A nanobody against a bacterial putative DrsE domain protein

A surface that mixes charged and nonpolar groups poses a double problem: a binder must cover the hydrocarbon without stranding the polar atoms beside it. The site on this bacterial putative DrsE domain protein was of that kind, with lysines and glutamates lying among alanines and aromatic rings across helices, loops and a stretch of strand.

Target sequence: MKKFLFILTNQPYNGTDNAYNALRLAKTLKEKGEEVRIFLMNNAVDLARNSTKKPENYDVDLVAMLKELYASGAMLKVCGSCQTRCGLHAGEPYFEAEVKGSMDILSEWVRQCDQAMTF

Starting nanobody (VHH): EVQLVESGGGLVQPGGSLTLSCAASGFTVSDLLSAWYRQAPGKKRELVAGIFRTGYLYYMDSVKGRFTISRDNAKNSVYLQMNSLRAEDTAVYYCARHALSPDGGTPTFHWGQGTLVTVSS

Computed backbone of the complex, before any changes:
């Protein structure tokens, strides 16, 4: 079993599939029996906020995808300092207090994982 | 000590209904994600439904519209109402609490012992 770190940095629903492709790959690797770790930072922290809503024209609910991964046992941390400054919903709480992360946690995950990928 | 005890499983005909219950102790069900999982013989355990601290509800696609997760904070319990049951819903159903380490260490799952649901004509 290998350990894969996904660092997401982009706003969800930003006119690209950056978040979708990251979450889709994470889900596929987890289904293949690999360990998946997801760190949200910058504007991607909005994926951890209930205020982020799927646009009507988009056929994938990215918040639901993230929550499914979390509930299925993927490790998830979300940049704590970004909570007040980043995204379209700056200042709003994350969906779980336990997901609040830090640069110390990210640095340990970078050291521990076999692959780190930024989206 | 965290404990979860499932009940309410049984034998039911296709199209029937069951209510599963999960009595929790050692934690408050409204403080964290509580979820139902199931495992059919020879298959991996899969997430069926979840209720998050904020009240957000998750359902796997095959159970949407048929299953309803809820919680009762006074009884510290989580429920899964299963309607329109199908043969493919046959599995052992587990409730679980998912907790992440504050320091980013290995997350812990706390599982119940499971309750068997058999859907057969």

All structures and effects on binding were computed, and are best read as plausible estimates rather than measurements. Residues are numbered sequentially along each chain, not by an antibody scheme. Each candidate was made from, and compared with, the best design up to that point, called the parent sequence.

1. According to the structural model, L33F+F52L decreased binding to the target. In the parent, Leu33 of CDR1 lay against the target's helical Tyr70 and Ala71, and Phe52 of CDR2 against its Lys67, Tyr70 and Phe95. The candidate could not be placed reliably, and the loss could not be assigned to either substitution alone.

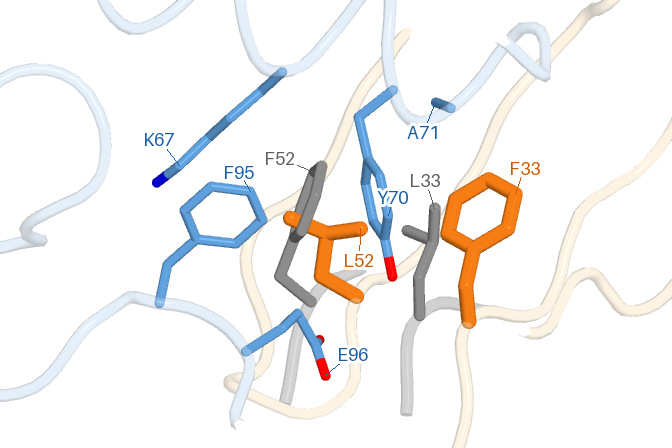
L33F+F52L beside target Lys67, Tyr70, Ala71 and Phe95, with old side chains in gray, new ones in orange and target residues in blue. Only one of the repeated predictions is pictured each time, with dashes for its possible hydrogen bonds; only those that persist from model to model count as bonds in the text.

2. In the F52I candidate, predicted binding was far weaker than in the parent sequence. No dependable binding geometry emerged. Isoleucine is also hydrophobic, so the result suggested that target Lys67, Tyr70 and Phe95 needed the reach and flat face of a ring.

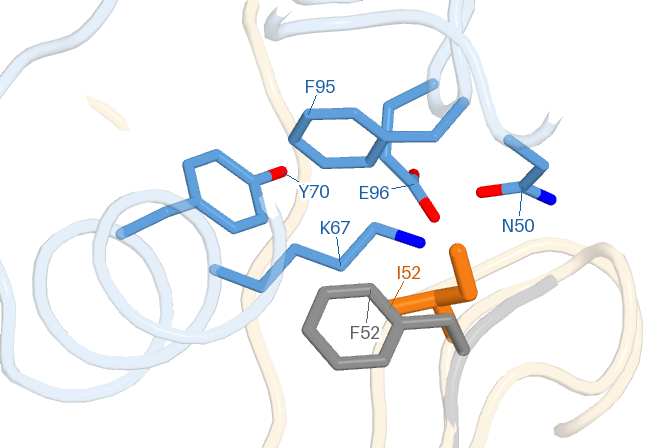
F52I laid onto the parent's pose, near target Lys67, Tyr70 and Phe95.

3. Introducing F52D sharply lowered the predicted affinity and left the binder's position uncertain. Aspartate might in principle have paired with target Lys67, but it probably sacrificed the ring's nonpolar contacts while bringing a charge that is costly to bury.

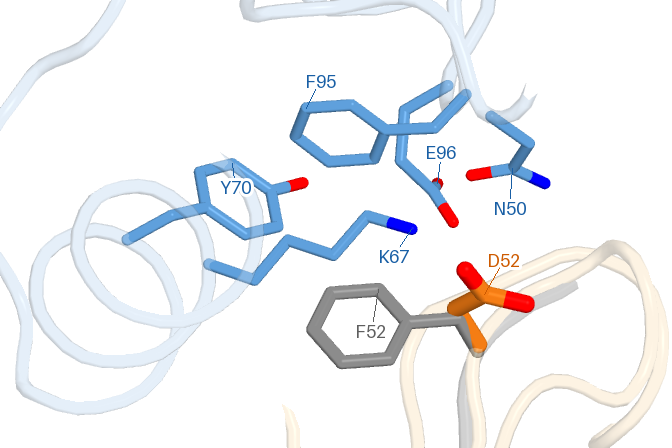
F52D superimposed on the parent's pose, with target Lys67, Tyr70, Phe95 and Glu96.

4. Relative to the parent sequence, Y58G made the nanobody a much poorer binder in the model. Tyr58 of CDR2 had both rested on and hydrogen-bonded to Glu68 of the target helix. Glycine offered no side chain for either role and may also have loosened the backbone, although no reliable complex was available to show this.

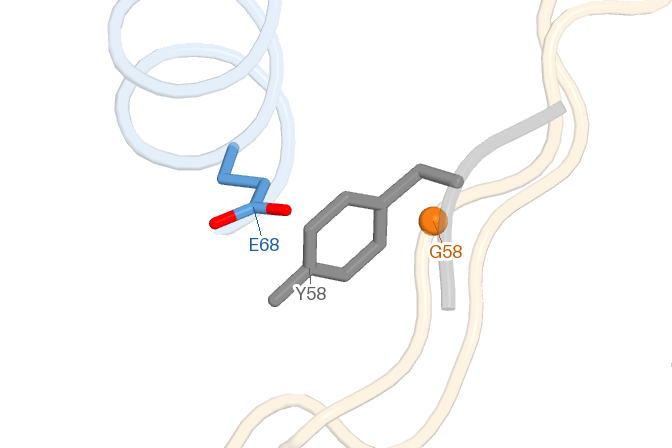
Y58G next to target Glu68.

5. With P107S installed, the nanobody was predicted to be a roughly equivalent binder, and the parent was retained. Serine met target Met75 as the CDR3 proline had. Binder Leu100 traded target Tyr70 and Val99 for Met75, and binder His98 gained target Gly73, suggesting that the loop could resettle at little cost.

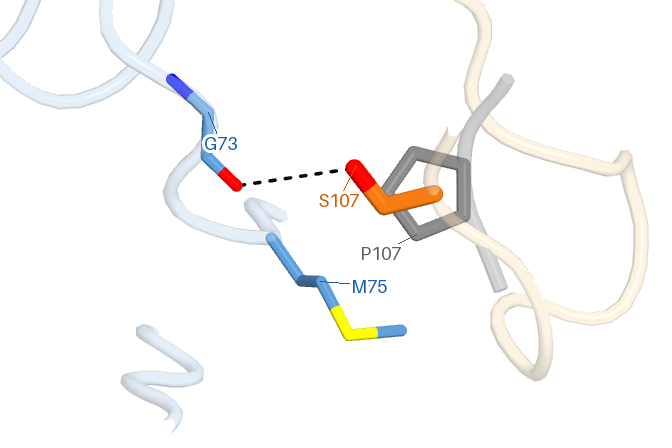
P107S with target Gly73 and Met75.

6. Y56S made the nanobody bind better in the model, and this candidate became the parent sequence. The CDR2 tyrosine had leaned on target Lys67, whereas serine hydrogen-bonded to Asn50 and Lys67 and touched Phe95. Nearby, binder Arg53 gained a salt bridge to target Glu98, and binder Thr54 moved its hydrogen bond from target Asn50 to the Phe95 backbone and met Glu96. Binder Leu100 lost its backbone hydrogen bond to target Glu98 and its contact with Val99. A smaller side chain plausibly let CDR2 seat more closely.

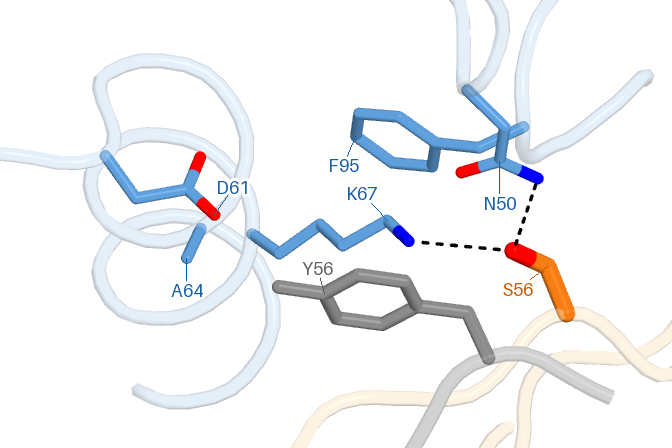
Y56S among target Asn50, Lys67 and Phe95.

7. The model indicated that L33N+G105A decreased binding. Binder Asn33 only grazed target Tyr70 and Glu96, where leucine had covered Tyr70 and Ala71, while Ala105 of CDR3 remained as marginal to target Met75 as glycine had been. Binder Phe52 gained target Ala71, and binder Leu100 lost Tyr70. The missing nonpolar contact at position 33 was the likelier cause, but it was not tested alone.

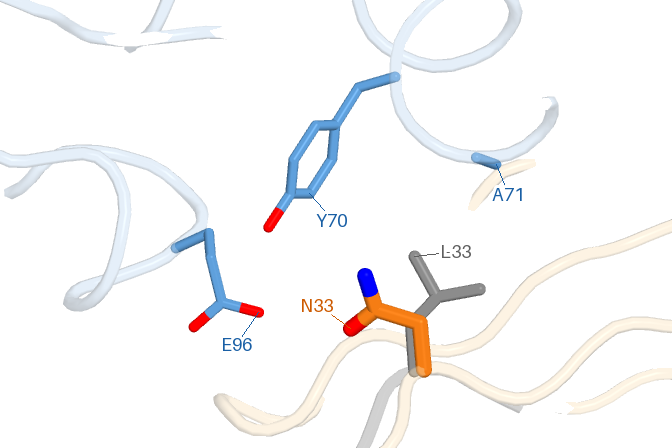
L33N with target Tyr70, Ala71 and Glu96.

8. In the L100Y candidate, computed binding was about as strong as in the parent, which was kept. The CDR3 leucine had contacted target Tyr70, and tyrosine also reached the strand residues Met75 and Lys77. Binder Gly104 gained a backbone hydrogen bond to target Trp109. The added contacts brought no evident advantage.

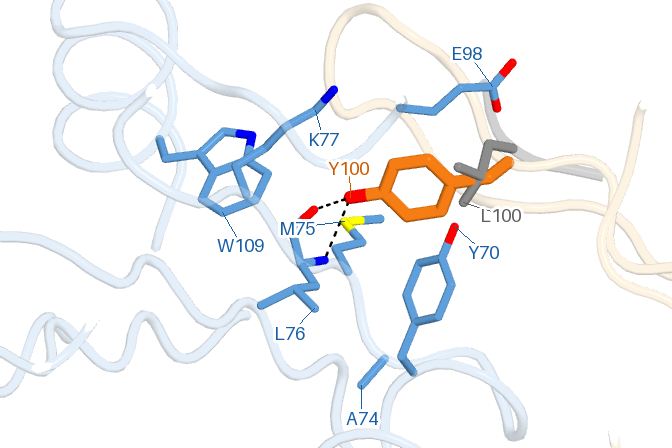
L100Y beside target Tyr70, Met75, Lys77 and Trp109.

9. Introducing F52N greatly lowered the expected affinity. With the ring gone from target Lys67, Tyr70 and Phe95, the model found no convincing arrangement. Because asparagine is neutral, the earlier aspartate result probably reflected more than charge: every replacement here had removed the aromatic surface.

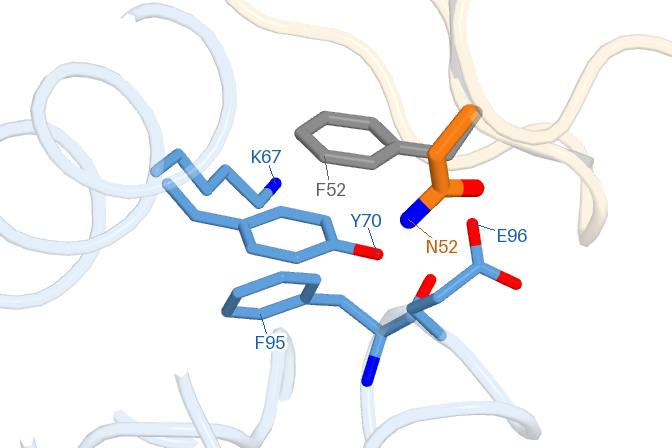
F52N laid onto the parent's pose, near target Lys67, Tyr70 and Phe95.

10. Relative to the parent sequence, G104L gave a comparable binder in the prediction and was not carried forward. The CDR3 glycine had skimmed target Met75, Lys77 and Trp109. Leucine lay against target Glu108 and formed a backbone hydrogen bond to Trp109, so there appeared to be room for bulk but little reward for it.

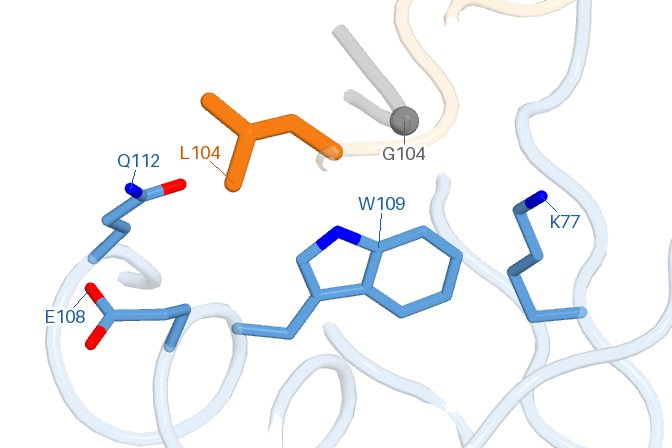
G104L with target Lys77, Glu108 and Trp109.

11. With G104V installed, the nanobody was again modelled as about equivalent, and the parent stood. Valine only brushed target Met75 and Gln112, and binder Pro107 lost its contact with Met75. Tolerance of even a β-branched residue suggested that glycine's flexibility was not essential here.

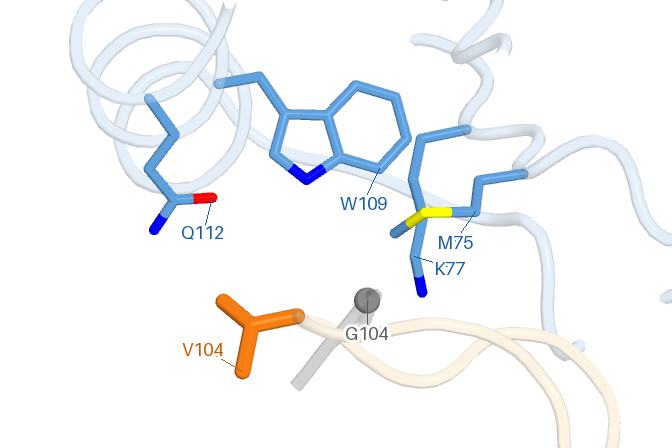
G104V near target Met75, Trp109 and Gln112.

12. G105M was predicted to make the nanobody bind better, and it entered the parent sequence. Where glycine had scarcely reached target Met75, methionine settled against the target's helical Ile105 and Trp109. Binder Gly104 gained a backbone hydrogen bond to target Lys77, while binder Leu100 lost Tyr70. The long, flexible side chain probably covered a hydrophobic patch that glycine had left unused.

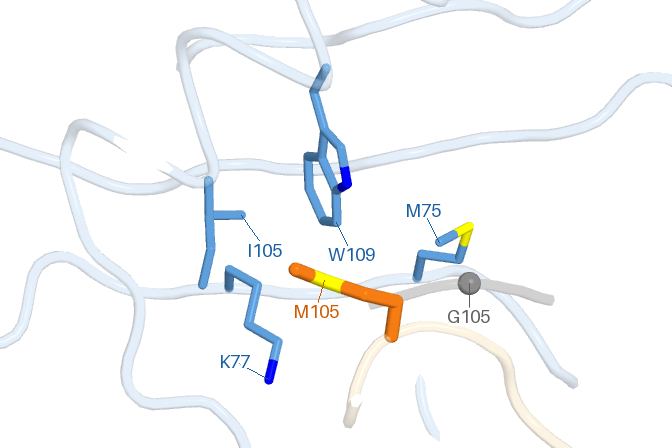
G105M beside target Met75, Lys77, Ile105 and Trp109.

13. According to the structural model, L100Y decreased binding in this new parent. Leucine now rested on target Glu98, and tyrosine exchanged that contact for Tyr70 without the Met75 and Lys77 contacts seen in candidate 8. The substitution had been neutral before G105M, so binder Met105 may have restricted how CDR3 could accommodate a ring.

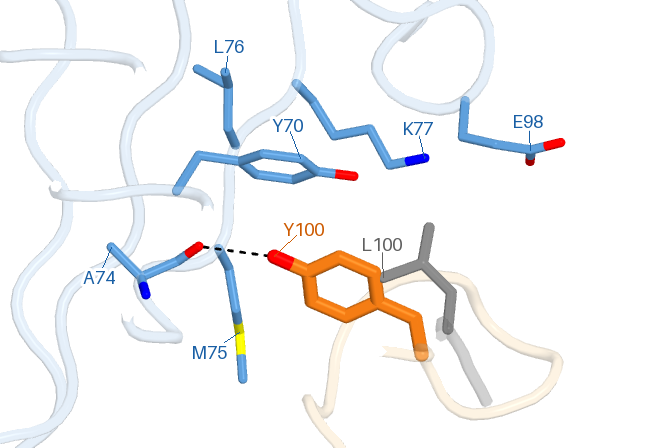
L100Y with target Tyr70, Met75, Lys77 and Glu98.

14. In the F52L+Y58F candidate, predicted binding was far weaker than in the parent, and no trustworthy complex was obtained. Binder Phe52 had engaged target Lys67, Tyr70 and Phe95, and binder Tyr58 had lain along target Ala64, Lys67 and Glu68. Losing the ring at position 52 fitted the earlier declines, but the cost of removing the Tyr58 hydroxyl could not be separated from it.

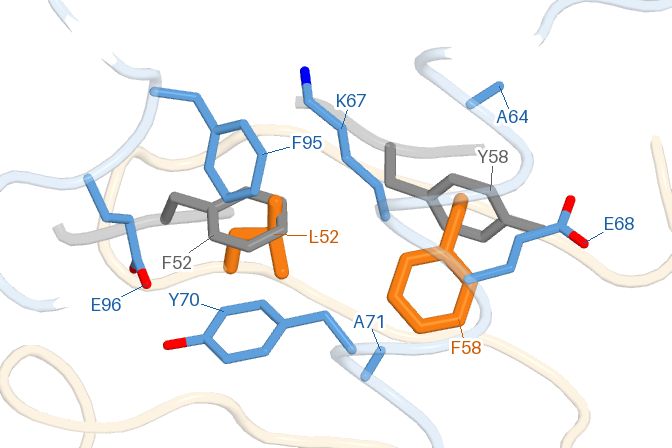
F52L+Y58F alongside target Ala64, Lys67, Glu68, Tyr70 and Phe95.

15. Introducing F109L lowered the computed affinity steeply. The CDR3 phenylalanine had covered target Ser72 and Gly73 at the end of the helix, whereas leucine made only glancing contact with Ala71 and Ser72. Binder Leu33 lost target Tyr70, and binder His98 lost both its hydrogen bond to the Tyr70 backbone and its contact with Ala71, although binder Leu32 gained target Glu98. The ring probably suited the flat surface at glycine and braced its neighbours.

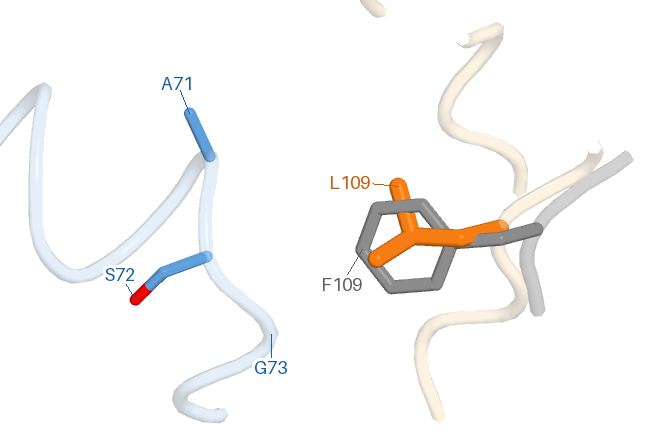
F109L next to target Ala71, Ser72 and Gly73.

16. Relative to the parent sequence, S56H+T106V gave a much poorer predicted binder, with no well-defined placement. Binder Ser56 had hydrogen-bonded to target Asn50 and Lys67, while Thr106 of CDR3 had hardly met target Met75. Renewed bulk at position 56 may have crowded CDR2, but an effect of valine on CDR3 could not be excluded.

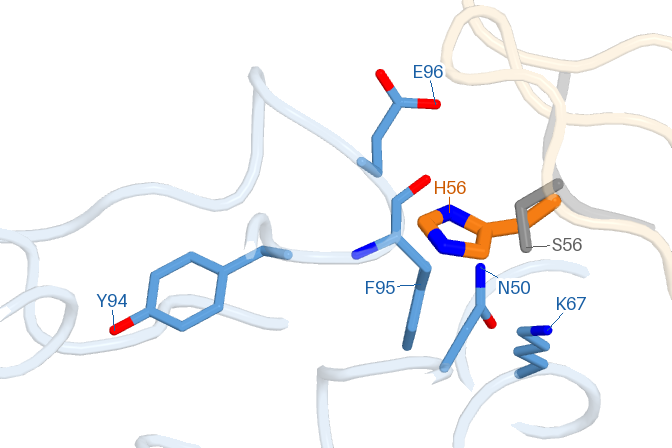
S56H superimposed on the parent's pose, with target Asn50, Lys67 and Phe95.

17. With H98I+S101T installed, the nanobody was predicted to be a superior binder, and both CDR3 substitutions were carried forward. Histidine had hydrogen-bonded to the backbone of target Tyr70 and lain against Tyr70 and Ala71, yet isoleucine merely grazed Ala71. Neither serine nor threonine at position 101 held a lasting contact with the target. The contacts did not explain the gain, and neither substitution could be credited alone.

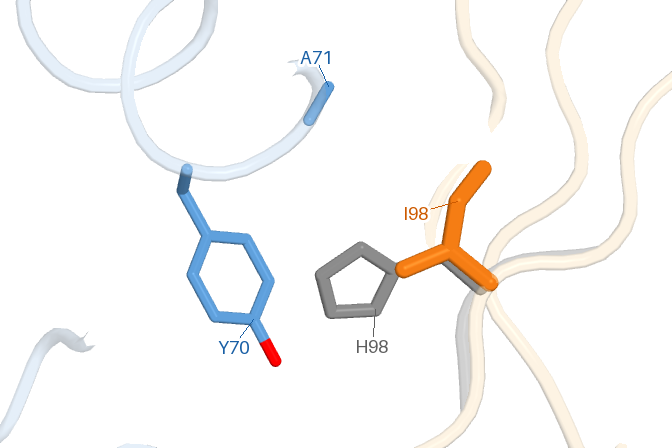
H98I beside target Tyr70 and Ala71.

18. S56A made the nanobody bind about the same in the model, so serine was retained. Alanine kept the contact with target Phe95 but gave up the hydrogen bonds to Asn50 and Lys67. This suggested that the benefit of Y56S had come more from small size than from the hydroxyl.

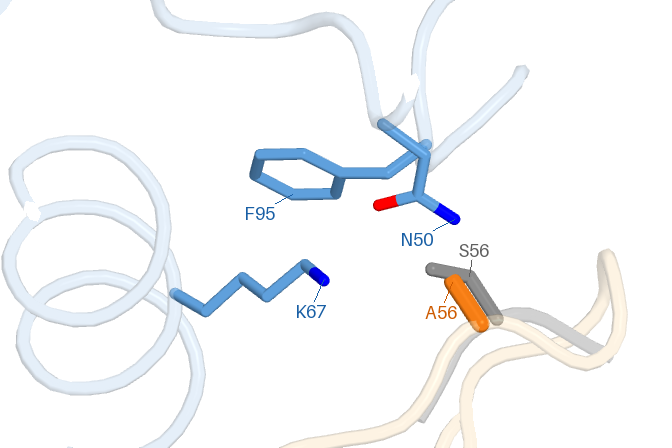
S56A among target Asn50, Lys67 and Phe95.

The best design overall carried Y56S+H98I+S101T+G105M. It was predicted to bind far better than the start, with a confidently modelled interface.

Final sequence: EVQLVESGGGLVQPGGSLTLSCAASGFTVSDLLSAWYRQAPGKKRELVAGIFRTGSLYYMDSVKGRFTISRDNAKNSVYLQMNSLRAEDTAVYYCARIALTPDGMTPTFHWGQGTLVTVSS

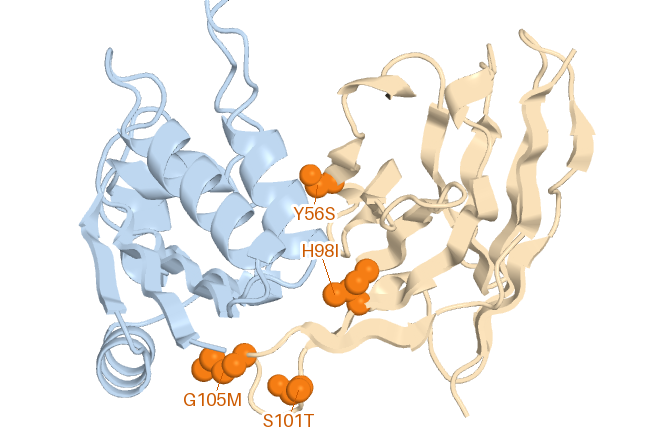
The whole final complex, with the target in pale blue, the binder in pale orange and the side chains of Y56S+H98I+S101T+G105M as orange spheres.

For this target, the predictions favored an interface carried by aromatic binder residues: Phe52 against target Lys67, Tyr70 and Phe95, Tyr58 along the helix at Glu68, and Phe109 over Ser72 and Gly73. Around these they favored a small residue at binder position 56, a long hydrophobic one at 105 to reach target Ile105 and Trp109, Ile98 and Thr101 as a pair, and probably leucine at 33. Binder positions 104 and 107 tolerated the substitutions tried. The changes to avoid were removing a ring at 52, 58 or 109, returning bulk to 56, and placing tyrosine at 100 once Met105 was present.